# Tuning a nanobody against a Streptomyces ANTAR domain protein

Our target was an ANTAR domain-containing protein from Streptomyces. The site lay mostly on helices, mixing nonpolar side chains with charged ones.

The target sequence: MQSPAPRSRFTELSTATVHPGLAEAEHSRLSHVLAARSTLRMAEGALMVLGPMPLDDAARCLVGLSRMLTMHAHVVAEHVLDLVQGKPVPAHVGDALQAVLSQYRT

The starting nanobody: QVQLVESGGGLVQAGGSLRLSCAASGFTISDYVAAWYRQAPGKQRELVAAILPMGITLYADFVKGRFTISRGNAKNTVYLQMNSLSVEDTAVYYCATGDEDEESPDYDYWGQGTQVTVSS

This is the structural model for those sequences.
Amino acid sequence: MQSPAPRSRFTELSTATVHPGLAEAEHSRLSHVLAARSTLRMAEGALMVLGPMPLDDAARCLVGLSRMLTMHAHVVAEHVLDLVQGKPVPAHVGDALQAVLSQYRT
Amino acid sequence: QVQLVESGGGLVQAGGSLRLSCAASGFTISDYVAAWYRQAPGKQRELVAAILPMGITLYADFVKGRFTISRGNAKNTVYLQMNSLSVEDTAVYYCATGDEDEESPDYDYWGQGTQVTVSS
């Protein structure tokens, strides 16, 4: 006698009232935005510990570094997270971050 | 209406000093990142110095302690004090500033530039 039929549990799709391709494209867009925001928040948390610095200062540092390095803030945030994990970062990014941290600690 | 107006450029002998000013109107410049860039003919525009709202400063490696960026709060003005100038510093110097904006890394506003010419 075979094992019982596999238990299946449907999670109903909650809101597919439009074409599935459109809903999938919108979900992909939202996933990218949420991932970028999550990366920014984690990097802010890292800077809060590393300074140490308040949250508002951490956020301003990421935006300021974004302007100075001519890269999107979420890309700077990825480099901050790589740096704290011991992964390589571009030298000019690492130098800029160290300059920020050393001035803040005074 | 937002404006940035640079001044203080000119002709100076090598080893000399200049102080550039960037007067801002239509907003409070100390709330934003402010930076000085320079561009020599045929070269890409490059960062010279920047100052963050909380007062942290950053400098390009070629500055080597010769330049100082600062703000005058009462005058809504950003300065670049340039000492020990050499012919390699000859360029048009631009002031730039930006809002908090996750959408673009470029500065929102730029001045018209001021010429600095260093003669040997």
């Amino acid at each position: 006698m075979q094992s019982p039929a596999p238990r299946s549990r449907f999670t109903e799709l909650s809101t597919a009232t439009v074409h599935p391709g459109l809903a999938e494209a919108e979900h992909s867009r939202l996933s990218h935005v949420l991932a970028a925001r999550s990366t920014l928040r984690m990097a802010e948390g890292a800077l809060m510990v590393l300074g140490p610095m308040p949250l508002d200062d951490a956020a301003r540092c990421l935006v300021g570094l974004s302007r100075m390095l001519t890269m999107h803030a979420h890309v700077v945030a990825e480099h901050v997270l790589d740096l704290v994990q011991g992964k390589p970062v571009p030298a000019h990014v690492g130098d800029a971050l160290q300059a920020v941290l050393s001035q803040y600690r005074t | 209406q937002v404006q940035l107006v640079e001044s203080g450029g000119g002709l100076v002998q090598a080893g000399g000093s200049l102080r550039l000013s960037c007067a801002a109107s239509g907003f409070t410049i100390s709330d934003y990142v402010a930076a000085w860039y320079r561009q020599a003919p045929g070269k890409q525009r490059e960062l010279v110095a920047a100052i963050l709202p909380m007062g942290i400063t950053l400098y390009a490696d070629f500055v080597k302690g010769r330049f100082t960026i600062s703000r005058g709060n009462a005058k809504n003005t950003v300065y670049l004090q340039m000492n020990s100038l050499s012919v390699e510093d000859t360029a048009v110097y631009y002031c730039a500033t930006g809002d908090e904006d996750e959408e673009s890394p470029d500065y929102d506003y730029w001045g018209q530039g001021t010429q600095v010419t260093v003669s040997s």

Every structure and binding effect here came from computation, not measurement. Numbering ran sequentially along each chain, without an antibody scheme.

At the outset, the binder's CDR2 loop lay across the target's D57 to M68 and A99 to Y104, while CDR3 gathered around target R67. Each mutant was compared with the parent sequence, meaning the best design up to that point.

## 1. A50W

When A50W was applied, predicted binding stayed about the same. This CDR2 alanine had rested against target M68; in a shifted pose, tryptophan met target R60 and G64 instead. The large ring apparently just traded contacts, and alanine stayed.

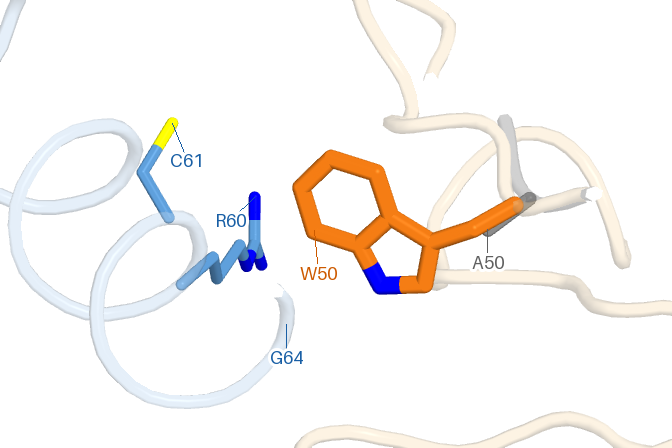
A50W near target R60, C61 and G64, with the old binder laid onto the new pose, the old side chain gray, the new one orange and target residues blue. Only one of the repeated predictions is pictured each time, with dashes for its possible hydrogen bonds; the text counts only contacts that most of the models share.

## 2. G55S

Following G55S, the target was expected to be bound about as well as by the parent sequence. Glycine and serine both only grazed target Q103, so the added hydroxyl in CDR2 seemed to have little to do. It was not kept.

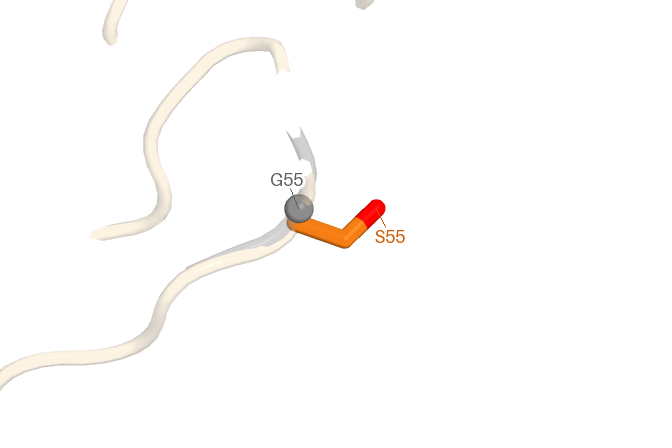
G55S, with no target residue near enough to draw.

## 3. L52S

With L52S in place, modelled binding fell sharply. The CDR2 leucine had leaned on target C61, and the mutant could not be placed reliably. A small polar serine probably could not cover that nonpolar patch.

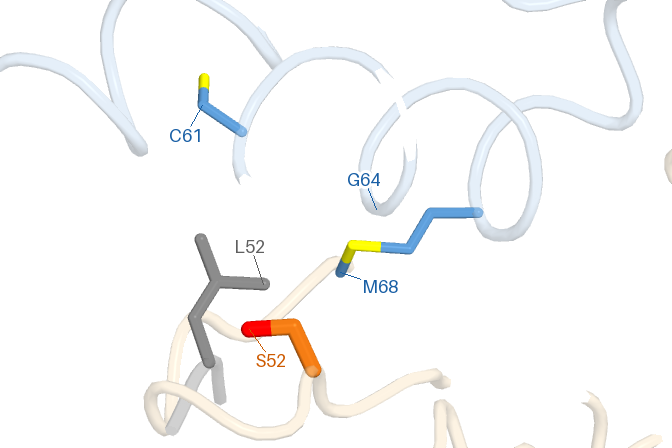
L52S beside target C61, G64 and M68.

## 4. P105D

When P105D was applied, computed binding hardly changed. The CDR3 proline had touched target T70, M71 and H72, whereas aspartate hydrogen-bonded to H72. The pose moved, bringing binder M54 against target Y104 and binder L58 against target G64. Gains and losses seemingly balanced, and proline remained.

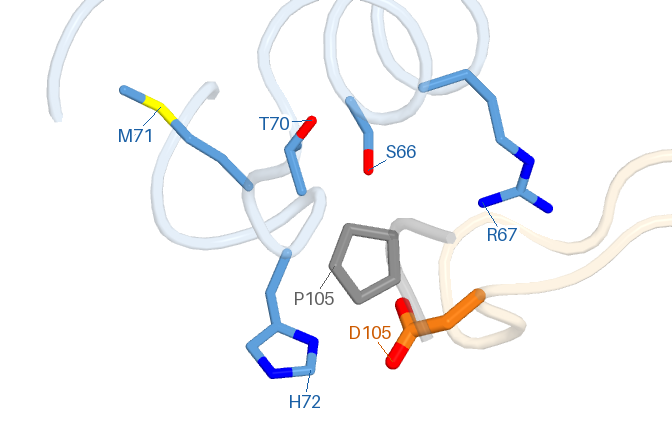
P105D with target R67, T70, M71 and H72.

## 5. L52N and D99S

Following L52N and D99S, predicted binding was far worse than the parent's. Binder L52 had contacted target C61, and binder D99 had made a backbone hydrogen bond with target R67; now no dependable pose emerged. A polar residue at 52 was again a suspect, but we could not separate the two replacements.

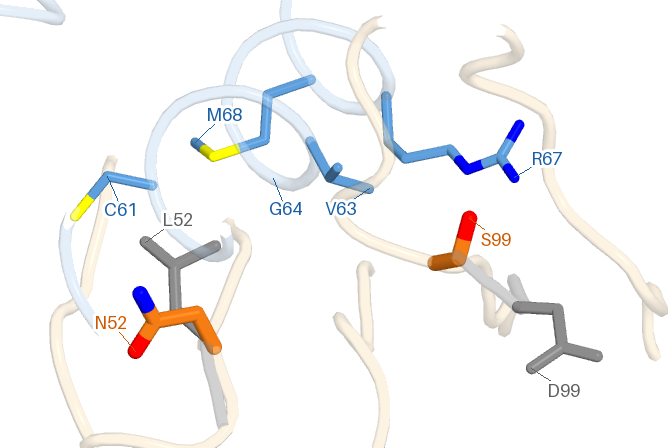
L52N and D99S laid onto the earlier design's pose, near target C61, G64 and R67.

## 6. I56H and D106Q

With I56H and D106Q in place, expected binding dropped steeply. Binder I56 had nestled among target V100, Q103 and Y104, while binder D106 had a backbone hydrogen bond with target R67. The mutant's placement was uncertain. Histidine may have been too polar for that niche, though either replacement could have been responsible.

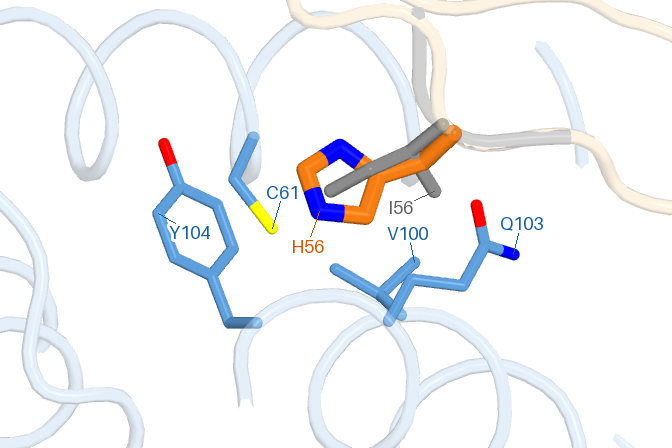
I56H among target C61, V100, Q103 and Y104.

## 7. L52I

When L52I was applied, predicted binding held roughly level, and leucine stayed. Isoleucine touched target G64 instead of C61, and binder M54 picked up target Y104. Set beside serine, this suggested that nonpolar bulk at 52 mattered more than its exact branching.

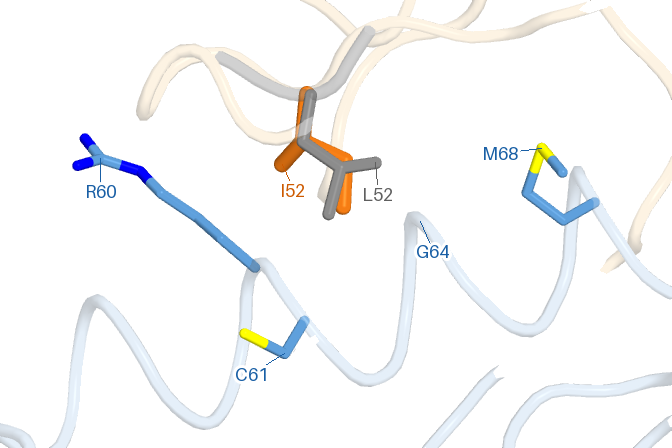
L52I near target R60, C61, G64 and M68.

## 8. M54G

Following M54G, the target was expected to be bound far more weakly. The CDR2 methionine had stretched along target D57 and R60, and without it no trustworthy pose was found. Glycine removed that side chain and may also have loosened the loop.

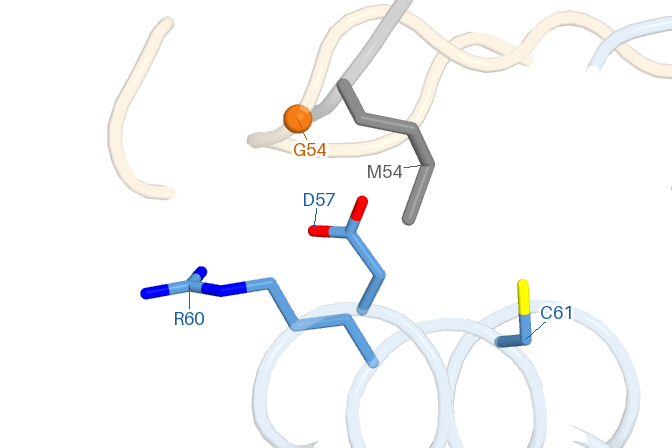
M54G beside target D57, R60 and C61.

## 9. D108E

With D108E in place, computed binding stayed about level. The CDR3 aspartate had only brushed target R67, and glutamate made no lasting contact. Lengthening a peripheral acid seemed immaterial, and the parent sequence stood.

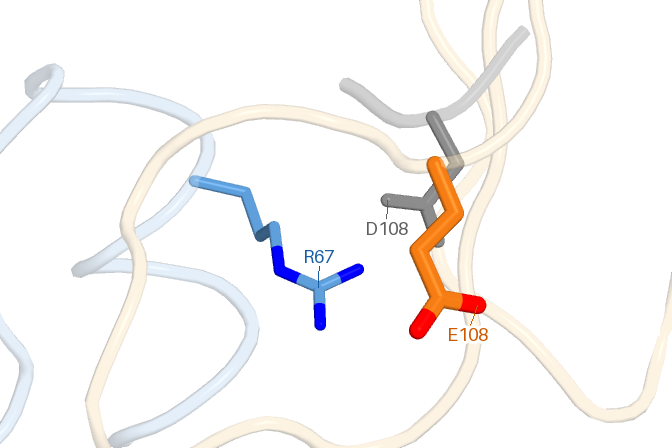
D108E with target R67.

## 10. A50V and M54Y

When A50V and M54Y were applied, predicted binding weakened greatly. Binder A50 had met target M68, and binder M54 had met target D57 and R60, but the mutant had no clear placement. A stiff ring may have fitted poorly where flexible methionine lay, although valine could also have contributed.

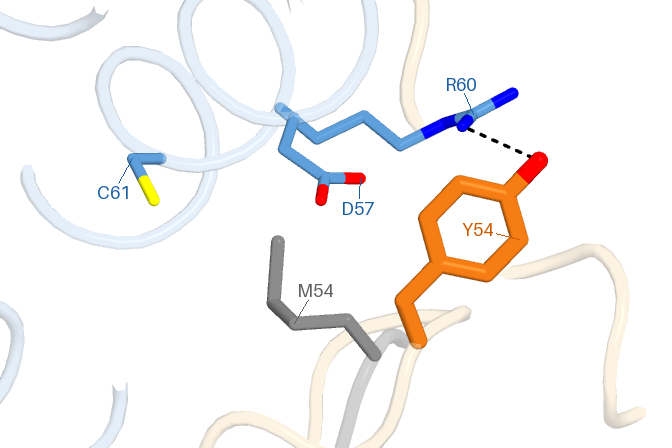
M54Y near target D57, R60 and C61.

## 11. M54N

Following M54N, modelled binding was far below the parent's. Methionine's contacts with target D57 and R60 again gave way to an unreliable pose. Taken with glycine, the short, polar asparagine suggested that this position needed a long nonpolar side chain.

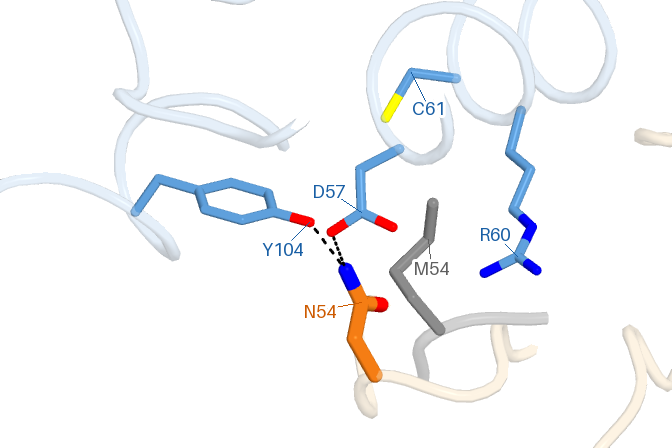
M54N with target D57, R60, C61 and Y104.

## 12. P53V

With P53V in place, predicted binding rose, and this mutant became the parent sequence. The CDR2 proline had touched target R60, yet valine had no consistent partner. The pose shifted: binder L47 reached target R67, binder L58 reached target G64, and binder P105 left target T70. Perhaps releasing proline's backbone constraint let the loop settle better.

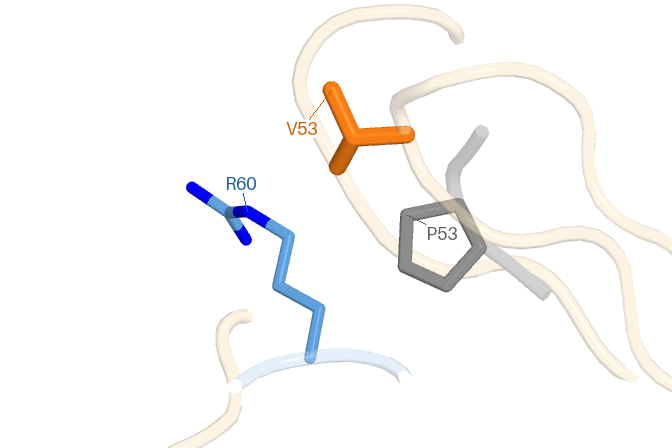
P53V beside target R60.

## 13. S104D

When S104D was applied, computed binding weakened, so serine stayed. In the new parent, this CDR3 residue only skimmed target R67, and aspartate did likewise. The contacts did not explain the loss.

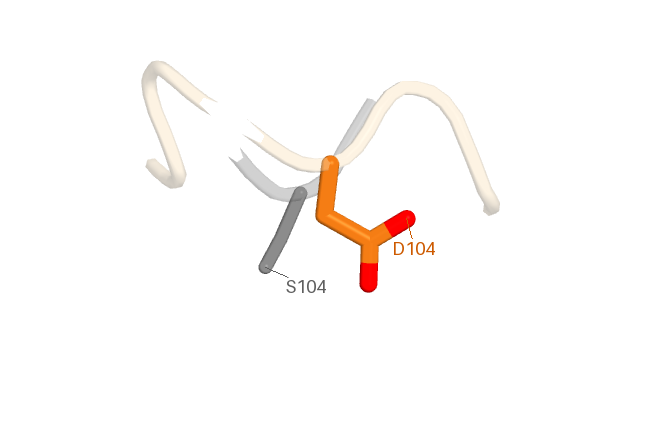
S104D, with the old binder laid onto the new pose and no target residue near enough to draw.

## 14. V33D and T57L

Following V33D and T57L, the target was predicted to be bound better, and both were carried forward. In CDR1, V33 had by then lacked a stable contact, whereas aspartate formed a salt bridge with target R60. In CDR2, leucine kept threonine's backbone hydrogen bond to target Q103 but lost the side-chain one. Binder E102 also came near the similarly charged target E44. The salt bridge was a plausible benefit, but neither replacement was tested alone.

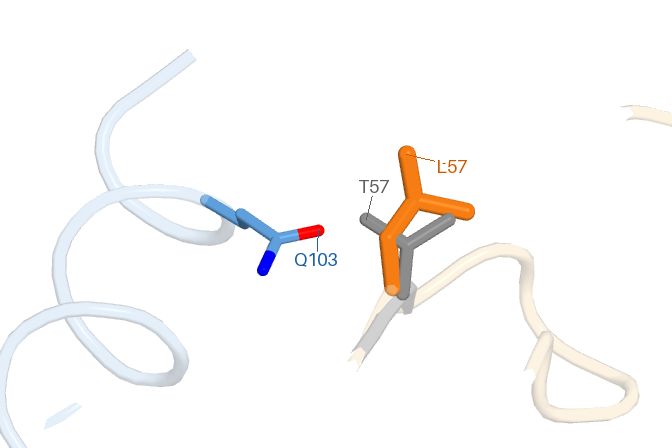
T57L beside target Q103.

## 15. Y107D

With Y107D in place, expected binding fell. The CDR3 tyrosine had lain against target R67, while aspartate found no regular partner. Binder E102 left target E44 and gained a backbone hydrogen bond with R67, and binder E103 engaged target A73. These gains apparently could not replace an aromatic ring against arginine, and tyrosine stayed.

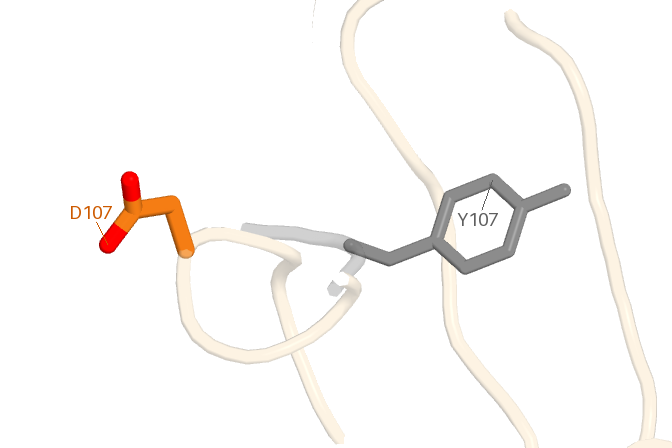
Y107D, with the old binder laid onto the new pose and no target residue close enough to show.

## 16. I56W and E100W

When I56W and E100W were applied, predicted binding weakened drastically. Binder I56 had sat against target V100, Q103 and Y104, and binder E100 against target R60. No convincing pose remained. Either bulky ring, or both, may have crowded the interface.

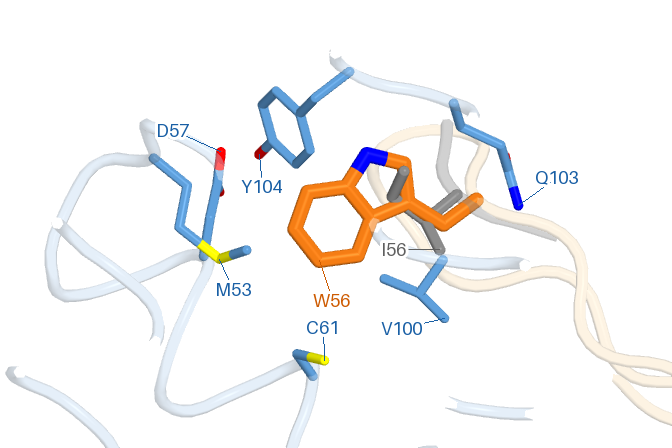
I56W among target C61, V100, Q103 and Y104.

## 17. V53W

Following V53W, modelled binding was far worse than the parent's. Valine had by this stage come to rest on target R60, and the tryptophan mutant could not be positioned with confidence. The space probably suited only compact residues such as proline and valine.

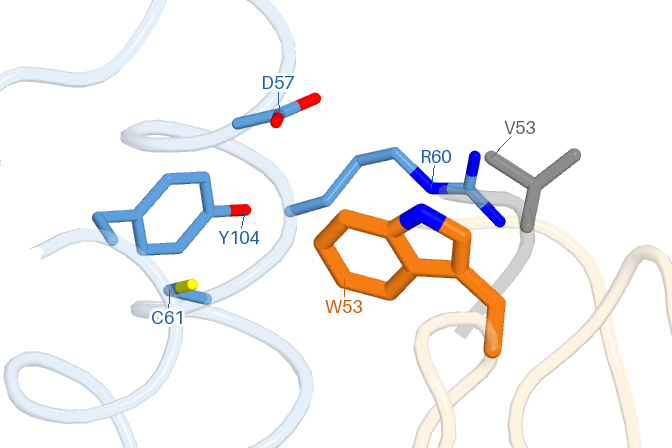
V53W near target D57, R60, C61 and Y104.

## 18. E100P

With E100P in place, computed binding rose, giving us a new parent sequence. Proline touched target R60 as glutamate had, but the pose changed. Binder D33 switched its salt bridge from target R60 to R67, and framework Y37 hydrogen-bonded to the backbone of R67, which binder L47 no longer touched. Binder L52 moved from target C61 to G64. Proline may have stiffened CDR3 in a shape that favored this arrangement.

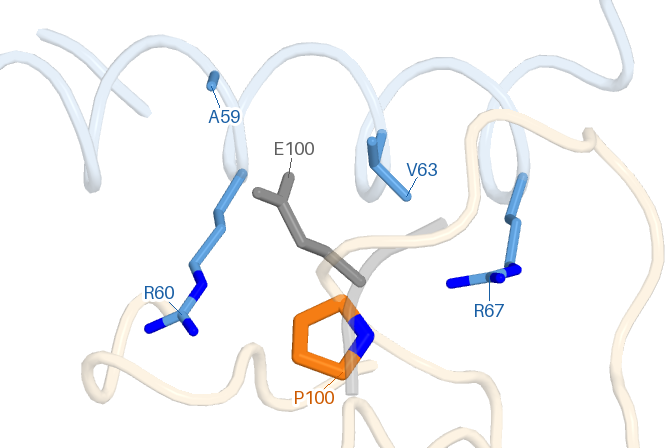
E100P with target A59, R60, V63 and R67.

## 19. I56T

When I56T was applied, predicted binding weakened, and isoleucine stayed. It had contacted target V100, Q103 and Y104, whereas threonine met target A99 and V100. Binder A35, A50 and L52 gained contact with target M68, but binder Y37 and L57 lost their hydrogen bonds, and M54 left target D57. The smaller, more polar residue probably anchored CDR2 less well.

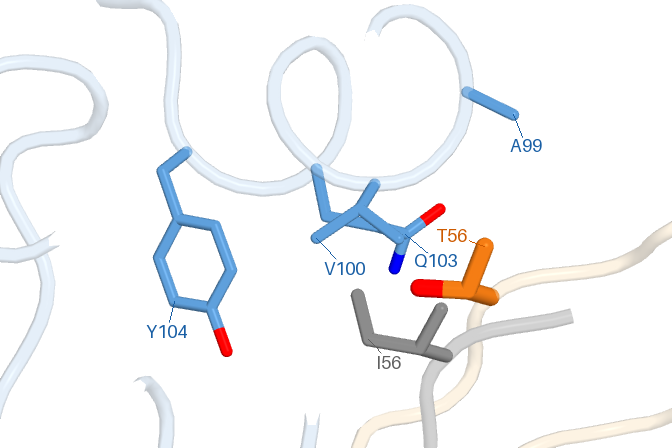
I56T among target A99, V100, Q103 and Y104.

## What the target wanted from a binder

The best design overall was mutant 18, carrying V33D, P53V, T57L and E100P. It was predicted to bind far better than the start, with a confidently modelled interface.

Its sequence: QVQLVESGGGLVQAGGSLRLSCAASGFTISDYDAAWYRQAPGKQRELVAAILVMGILLYADFVKGRFTISRGNAKNTVYLQMNSLSVEDTAVYYCATGDPDEESPDYDYWGQGTQVTVSS

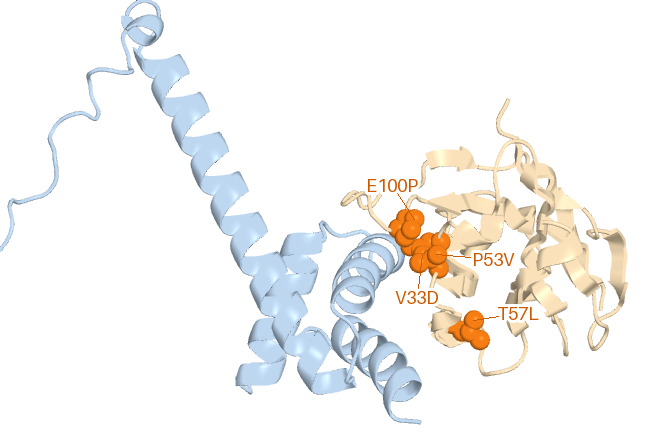
The whole final complex, with the target pale blue, the binder pale orange and side chains that differ from the start as orange spheres.

So what did the predictions favor? First, a largely nonpolar CDR2: leucine or isoleucine at 52 over target G64, a compact valine at 53 by target R60, methionine at 54 along target D57, R60 and C61, and isoleucine at 56 against target V100, Q103 and Y104. Binder L47 and L58 covered target M68, while the backbone at binder position 57 held target Q103.

Second, they favored surrounding the target's arginines. Target R67 received a salt bridge from binder D33, the ring of Y107, and backbone hydrogen bonds involving Y37 and CDR3. Target R60 met binder P100 and paired with binder D101.

The predictions argued against small or polar residues at binder positions 52, 54 and 56, tryptophan at 53, and aspartate at 104 or 107. Even beside arginines, extra negative charge was not enough; it appeared welcome where it could form a salt bridge without displacing a useful contact.